Mutating an antibody Fv against a secreted protein

The target was a secreted protein, possibly just one domain of it. The Fv sat against several of its strands and a neighbouring loop.

Target sequence: MKTHLAAAVGSAALTAGALLGAPAAGAQTAAYPTTPFDVTYGASYVRGTLTWYNRSVGVDATLRAVGCRRAWFGAYGASGNQLGAVSTSPKCDTTYKFKVPIPADAPGGAAYVIVCLDDGNANPLKCGRYNRP

Starting Fv: VH: EVQLQESGPSLVKPSQTLSLTCSVTGDSITSRNWNWIRKFPGNKLEYMGYISYSGDTSYNPSLESRISITRDTSKNQYYLQLNSVTTEDTATYFCARIGYYTPSIYWGQGTTLTVSS VL: QAVVTQESALTTSPGETVTLTCRSSTGAVTIDHFTNWVQEKPDHLFTGLIGGFGQRIPGVPARFSGSLIGDKAALTITGAQTEDEAIYFCALLYETLLVFGGGTKLTVL

This is the structural model for those sequences.
Amino acid sequence: MKTHLAAAVGSAALTAGALLGAPAAGAQTAAYPTTPFDVTYGASYVRGTLTWYNRSVGVDATLRAVGCRRAWFGAYGASGNQLGAVSTSPKCDTTYKFKVPIPADAPGGAAYVIVCLDDGNANPLKCGRYNRP
Amino acid sequence: EVQLQESGPSLVKPSQTLSLTCSVTGDSITSRNWNWIRKFPGNKLEYMGYISYSGDTSYNPSLESRISITRDTSKNQYYLQLNSVTTEDTATYFCARIGYYTPSIYWGQGTTLTVSS
Amino acid sequence: QAVVTQESALTTSPGETVTLTCRSSTGAVTIDHFTNWVQEKPDHLFTGLIGGFGQRIPGVPARFSGSLIGDKAALTITGAQTEDEAIYFCALLYETLLVFGGGTKLTVL
Repeated sequence: MKTHLAAAVGSAALTAGALLGAPAAGAQTAAYPTTPFDVTYGASYVRGTLTWYNRSVGVDATLRAVGCRRAWFGAYGASGNQLGAVSTSPKCDTTYKFKVPIPADAPGGAAYVIVCLDDGNANPLKCGRYNRP
Repeated sequence: EVQLQESGPSLVKPSQTLSLTCSVTGDSITSRNWNWIRKFPGNKLEYMGYISYSGDTSYNPSLESRISITRDTSKNQYYLQLNSVTTEDTATYFCARIGYYTPSIYWGQGTTLTVSS
Repeated sequence: QAVVTQESALTTSPGETVTLTCRSSTGAVTIDHFTNWVQEKPDHLFTGLIGGFGQRIPGVPARFSGSLIGDKAALTITGAQTEDEAIYFCALLYETLLVFGGGTKLTVL
């Protein structure tokens, strides 16, 4: 299956079928630091919480799409190398709640995450950078 | 390895339509956004527009009345059409794949097109 | 349309650190401009260097780095080499429109 959104901006998007589940309930997510995020472009937004696990970053968020929009997430090491990425499929004129892990399987995990709201064709409209606390 | 190759005429007369082909190997044109860029004499680069993996297009506003980008997914090719050309459209034309999220930039070798009587 | 401005020419020597800059007419360059850096060598050989989040494109030597410095985007070559003599373009994204700078001719003596 081709990744329809990875082609638009150089393969940042992951296939929907490749996503790992959230850490098990016994992973004590309350012990891991969290970061709120809000990326807003006009009436569209993606808002939620990042949870900084050792080898992934958990996303618990809401995408409000006015027009067609997509949320994209990239995790980066301290040297700025991309560790992993994940995105929603395009959503149009809707509100979509989701939970998804960003892969970050490297020693020390992600140092920061970039969150983008795009036009549904992987053309970014607005982004934010969020550092691990 | 992803490769992009431009082809088309090297000379077009004023008022005619410029038509170029980009042949893509090593990737499917339905999995990426595909761009046209031109370089004028004097080293000025101008972004012309793209066709998305889904077939949507976006054009530089300065060209919007004259430009069309299309594709043929069965040939893994995409195309540039520029209507009503003038001598100011003389340039080297490049096709390119540009990735924003996972950075990748692949440029064709370019094809020089002269608009002259 | 926005105007993107680069130094027209810079000269450096092998082993020196040199920084090329990229300015937007609309204000400070931010992450939303997705600054890209490309190198041009003869004849029309374009090679991508830095992607929109300052990330080095795979296979690009580690001496190339991208950053935002003050209100500009910057390409830094740490320990320039003679093969780095080239023209360097930045491109800034304004929504769906890429706008290129005029290019910087880097001479390495």

Every structure and binding call here came from computation, not measurement. Numbering is sequential along each chain; binder residues carry VH or VL, and the rest are the target's.

At the start, VH CDR2 met the loop around Asn121, VH Tyr101 lay against Trp72, Cys116, Asp118 and Pro124, and VL covered Ile114 and Cys127. Each mutant was built on and compared with the current lead, initially the starting Fv.

The first mutant combined VH T102S with VL I31V/L93R. VH Thr102 had grazed Gln82, VL Ile31 had packed against Ile114 and Cys127, and VL Leu93 against Pro124. The predicted binding verdict: much worse. No reliable pose emerged. Putting a charge beside Pro124 or trimming the isoleucine may have spoiled hydrophobic packing.

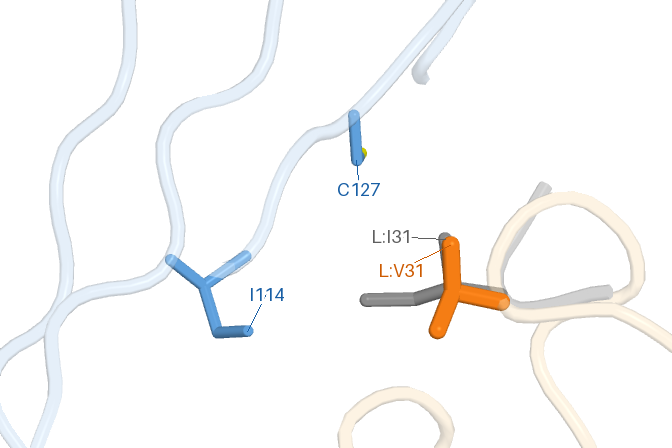
VL I31V beside Ile114 and Cys127, with the old side chain gray, the new one orange and target residues blue. Only one of the repeated predictions is pictured each time, with dashes for its possible hydrogen bonds; only those that persist from model to model count as bonds in the text.

Next came VH D56N with VL F34L/T96S. VH Asp56 had brushed Asn121, VL Phe34 had rested on Pro124 and Cys127, and VL Thr96 had skimmed Asp119 and Asn123. This set strengthened predicted binding and became the current lead. VH Asn56 and VH Tyr50 gained hydrogen bonds to Asn121, VL Ser96 bonded to Asp119, and VL Leu34 kept only Pro124. Better pairing with the polar loop probably helped, though no mutation was isolated.

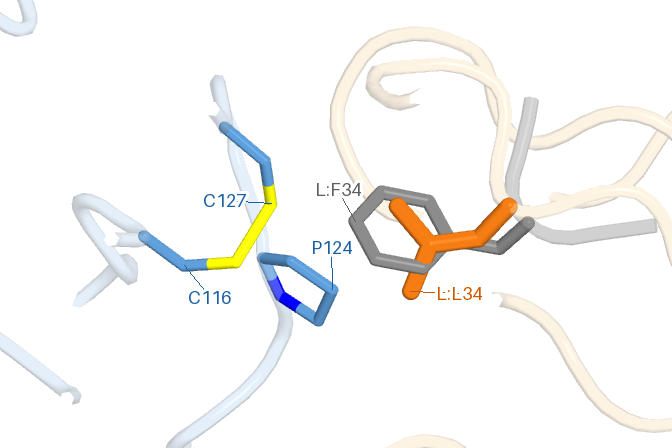
VL F34L near Cys116, Pro124 and Cys127.

VH R32M/Y100N was paired with VL F53Y. VH Arg32 had lightly touched Met1 and Thr3, VH Tyr100 had covered Pro124, and VL Phe53 had nestled among Trp72, Ile114, Cys116 and Cys127. Predicted call: sharply reduced binding. The model could not place the Fv confidently. Losing one ring and adding a hydroxyl to another plausibly suited these nonpolar surfaces poorly.

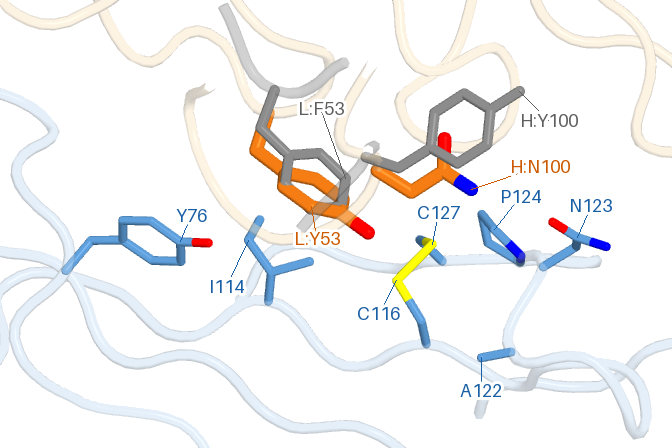
VL F53Y and VH Y100N with Ile114, Cys116, Pro124 and Cys127.

VH R32F/R97Y/T102E replaced residues near the target's N-terminus: both arginines had made glancing contact, and VH Thr102 had leaned on Met1. Predicted binding went far down, without a dependable pose. Such peripheral contacts hardly explained it.

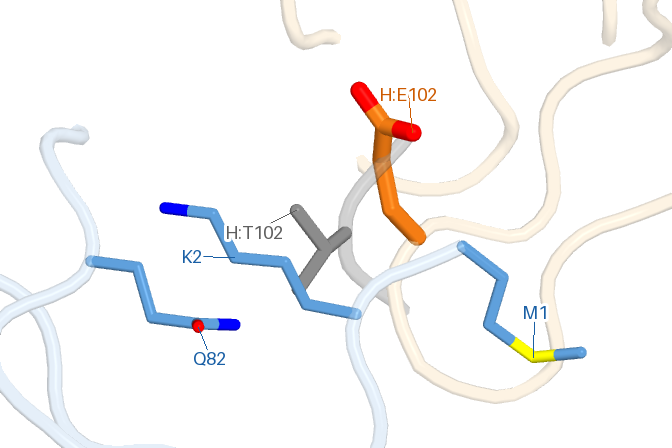
VH T102E laid onto the earlier pose, near Met1, Lys2 and Gln82.

VL D32S changed an aspartate that had packed and formed a salt bridge with Lys126 while hydrogen bonding to the Cys127 backbone. According to the model, it increased binding, and it was carried forward. Serine kept the packing and backbone bond without the salt bridge. A small neutral group may have reached that backbone without the cost of stripping water from a carboxylate.

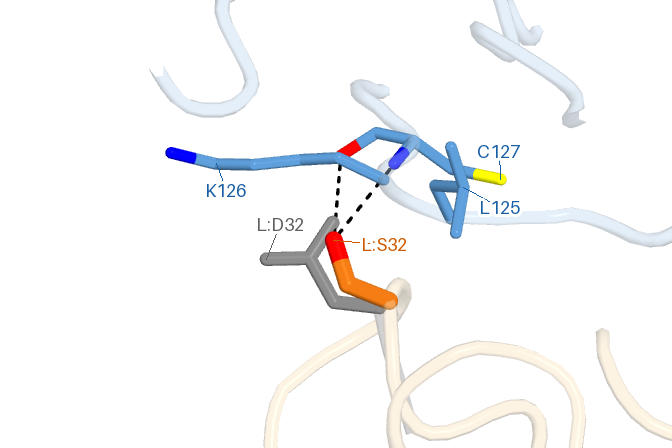
VL D32S beside Leu125, Lys126 and Cys127.

In VH R32I/S54F with VL I31W, VH Arg32 had lacked stable contacts, VH Ser54 had grazed Asn121, and VL Ile31 had sat on Ile114 and Cys127. The computed verdict was far worse. VL Trp31 lay on Arg129 instead, and VH Phe54 pressed against Asn121, which lost hydrogen bonds from VH Asn33 and VH Ser52. The bulky rings may have crowded both patches.

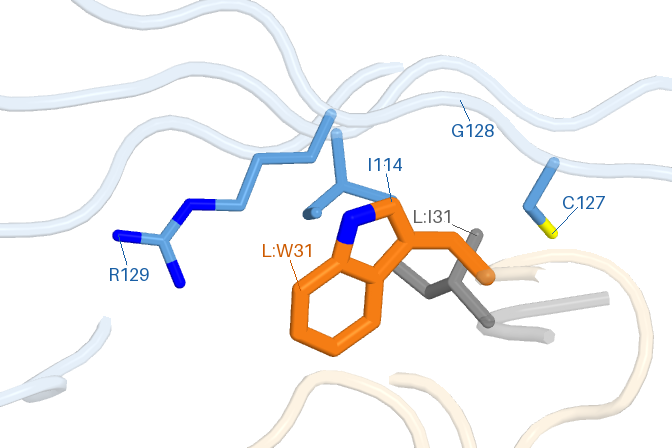
VL I31W with Ile114, Cys127, Gly128 and Arg129.

VH R32P/N35F with VL E95G altered two VH residues without lasting contacts and a glutamate that had brushed Tyr41 and Leu125. This weakened predicted binding. The pose moved, and the same two bonds to Asn121 disappeared, perhaps because proline or phenylalanine reshaped VH CDR1.

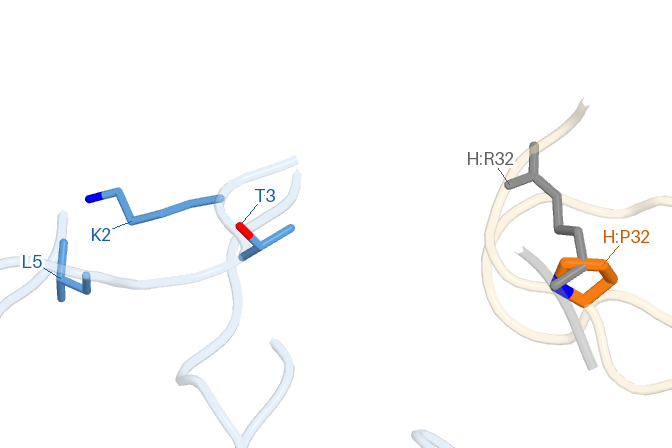
VH R32P near Lys2, Thr3 and Leu5.

VL S32E replaced the serine that had touched Lys126 and bonded to the Cys127 backbone. The prediction was greatly reduced binding. Glutamate restored the salt bridge but lost the backbone bond; VL Ile31 also left Cys127, and VL Gln55 lost its bond to Gly80. The longer side chain probably fitted badly, and charge pairing did not compensate.

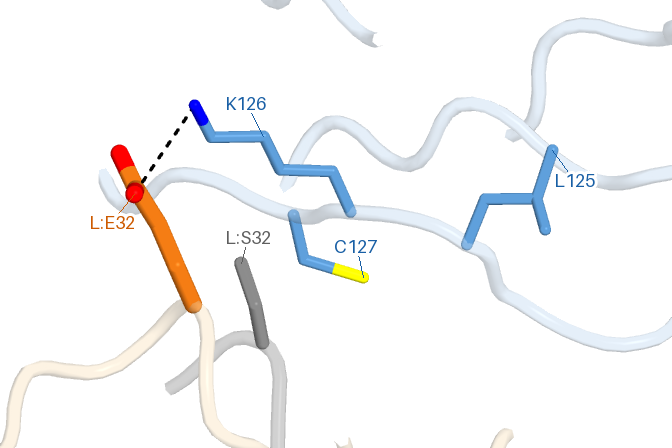
VL S32E beside Leu125, Lys126 and Cys127.

Then came VH N33R/Y50K with VL I31L. VH Asn33 and VH Tyr50 had each hydrogen bonded to Asn121 and Asn123, while VL Ile31 had covered Ile114 and Cys127. Expected binding stayed about put, so the current lead stood. VH Arg33 bonded to the loop backbone, VH Lys50 held Asn123, and VL Leu31 kept both partners while reaching Gly128 and Arg129. These contacts may have offset others lost around Asn121.

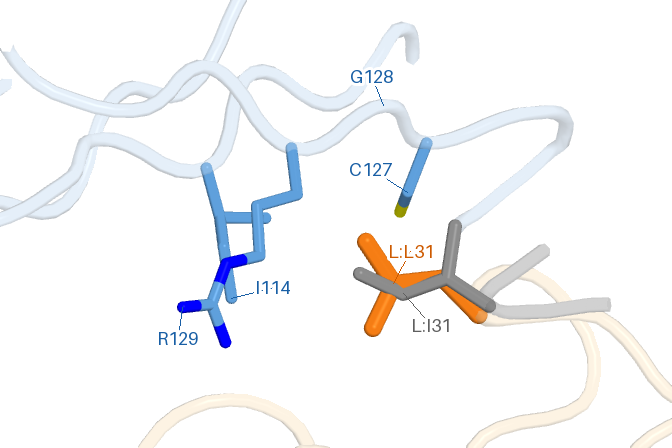
VL I31L with Ile114, Cys127, Gly128 and Arg129.

VH S58K changed a serine that had no persistent contact with the target. The model left binding essentially unaffected, and the mutation was set aside. Lysine found no partner either.

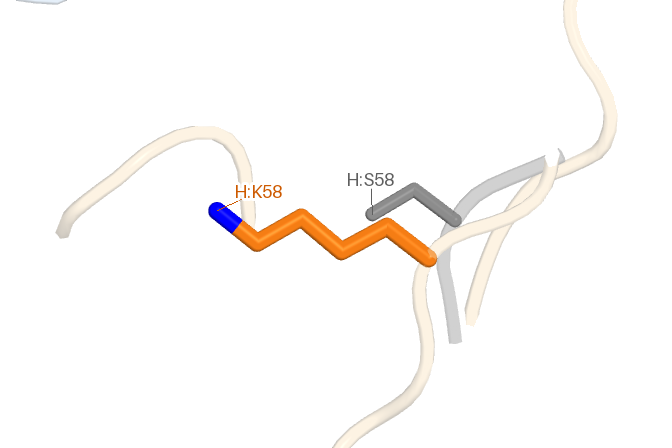
VH S58K, with no target residue close enough to draw.

VL I31T/S32F/S96G changed the isoleucine on Ile114 and Cys127, the serine bonded to the Cys127 backbone, and the serine bonded to Asp119, Asn123 and Pro124. The predicted verdict: worse. VL Thr31 moved to Arg129, VL Phe32 packed along the strand without its hydrogen bond, and VL Gly96 made a backbone bond to Leu125. The new contacts apparently could not replace the old ones.

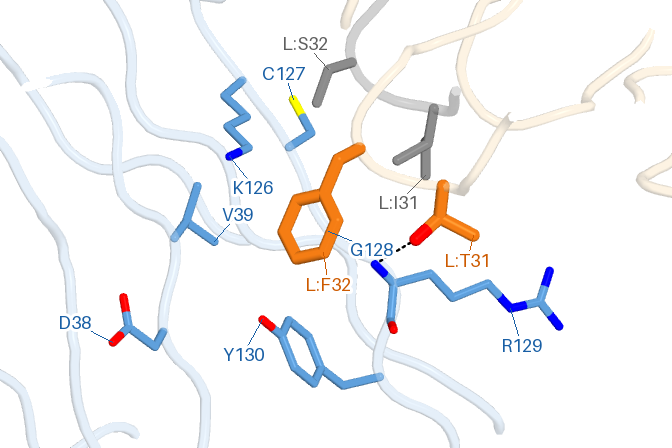
VL S32F and VL I31T near Lys126, Cys127, Gly128 and Arg129.

VH S31T/I98F/G99E involved three residues that had not consistently touched the target. It left predicted binding roughly unchanged and was not kept. VH Glu99 just reached Gly10, and VL Gln55 lost its bond to Gly80, suggesting that bond was dispensable.

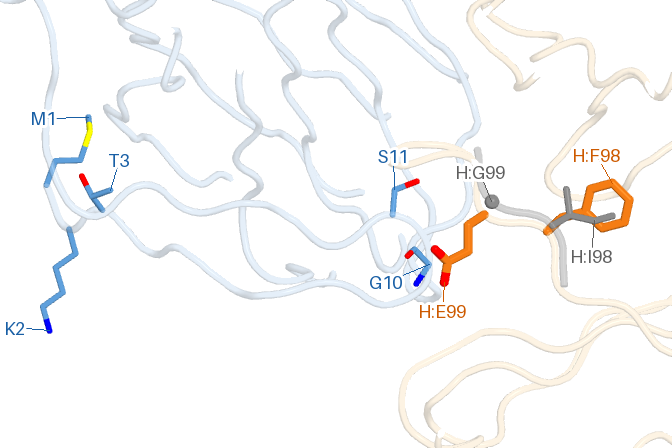
VH G99E and VH I98F near Met1, Lys2, Thr3 and Gly10.

VH S58K/G99L/I105Q likewise changed positions without stable contacts. Predicted call: enhanced binding, making this the current lead. The new side chains gained no lasting partners, so contacts did not explain it. Since VH S58K alone had been neutral, the two CDR3 mutations may have helped by settling that loop.

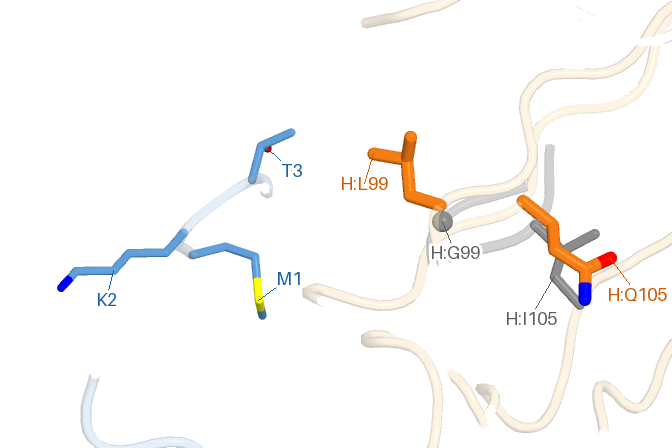
VH G99L and VH I105Q near Met1, Lys2 and Thr3.

VH Y53N removed a tyrosine that had hydrogen bonded to the Gly120 backbone and lain against Asn121. Computed binding stayed about level, and tyrosine was retained. Asparagine made neither contact, so both probably contributed little.

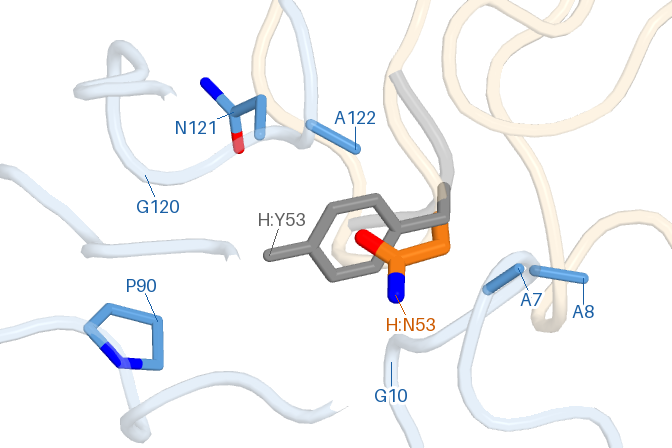
VH Y53N near Gly120, Asn121 and Ala122.

VH N33S with VL I31E/S32V changed the asparagine bonded to Asn121 and Asn123, the isoleucine on Ile114 and Cys127, and the serine bonded to the Cys127 backbone. According to the model, binding decreased steeply. The pose shifted: VH Ser33 held only Asn123, VL Glu31 formed a salt bridge with Arg129, and VL Val32 lacked the backbone bond. An ion pair seemed a poor trade for the lost packing and hydrogen bonds.

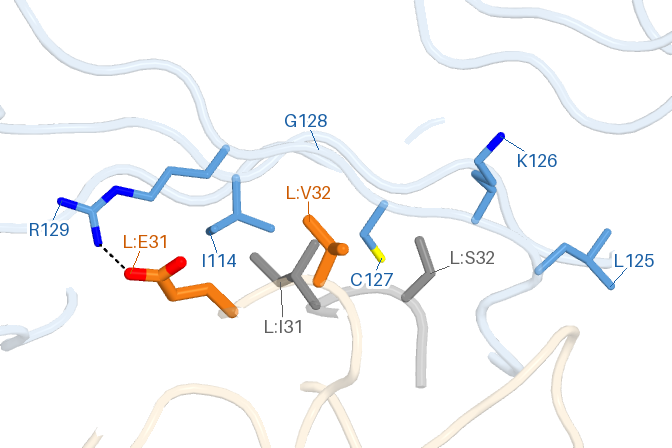
VL I31E and VL S32V with Ile114, Lys126, Cys127 and Arg129.

The best design carried VH D56N/S58K/G99L/I105Q and VL D32S/F34L/T96S. It had a confidently modelled interface and was predicted to bind far better than the start.

Final Fv: VH: EVQLQESGPSLVKPSQTLSLTCSVTGDSITSRNWNWIRKFPGNKLEYMGYISYSGNTKYNPSLESRISITRDTSKNQYYLQLNSVTTEDTATYFCARILYYTPSQYWGQGTTLTVSS VL: QAVVTQESALTTSPGETVTLTCRSSTGAVTISHLTNWVQEKPDHLFTGLIGGFGQRIPGVPARFSGSLIGDKAALTITGAQTEDEAIYFCALLYESLLVFGGGTKLTVL

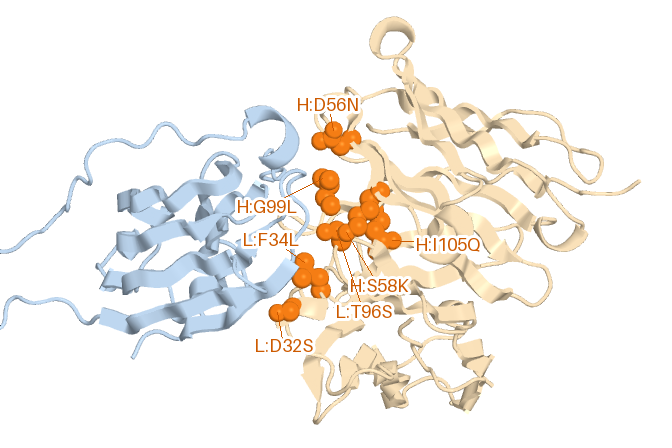
The final complex, target pale blue and binder pale orange, with side chains that differ from the start as orange spheres.

Overall, the predictions favored hydrophobic cover over Trp72, Ile114, Cys116, Pro124 and Cys127. That came from aromatic rings at VH 100, VH 101 and VL 53, leucines at VL 34 and VL 93, and isoleucine or possibly leucine at VL 31, though none was tested alone. Around Asp119, Asn121 and Asn123, they favored hydrogen-bonding side chains: VH Asn33, VH Tyr50, VH Ser52, VH Asn56 and VL Ser96. The clearest preference was for small, neutral serine at VL 32, bonded to the Cys127 backbone. They argued against acids there, even with Lys126 nearby, and, less conclusively, against bulky or polar replacements at VL 31 and changes that loosened the hold on Asn121.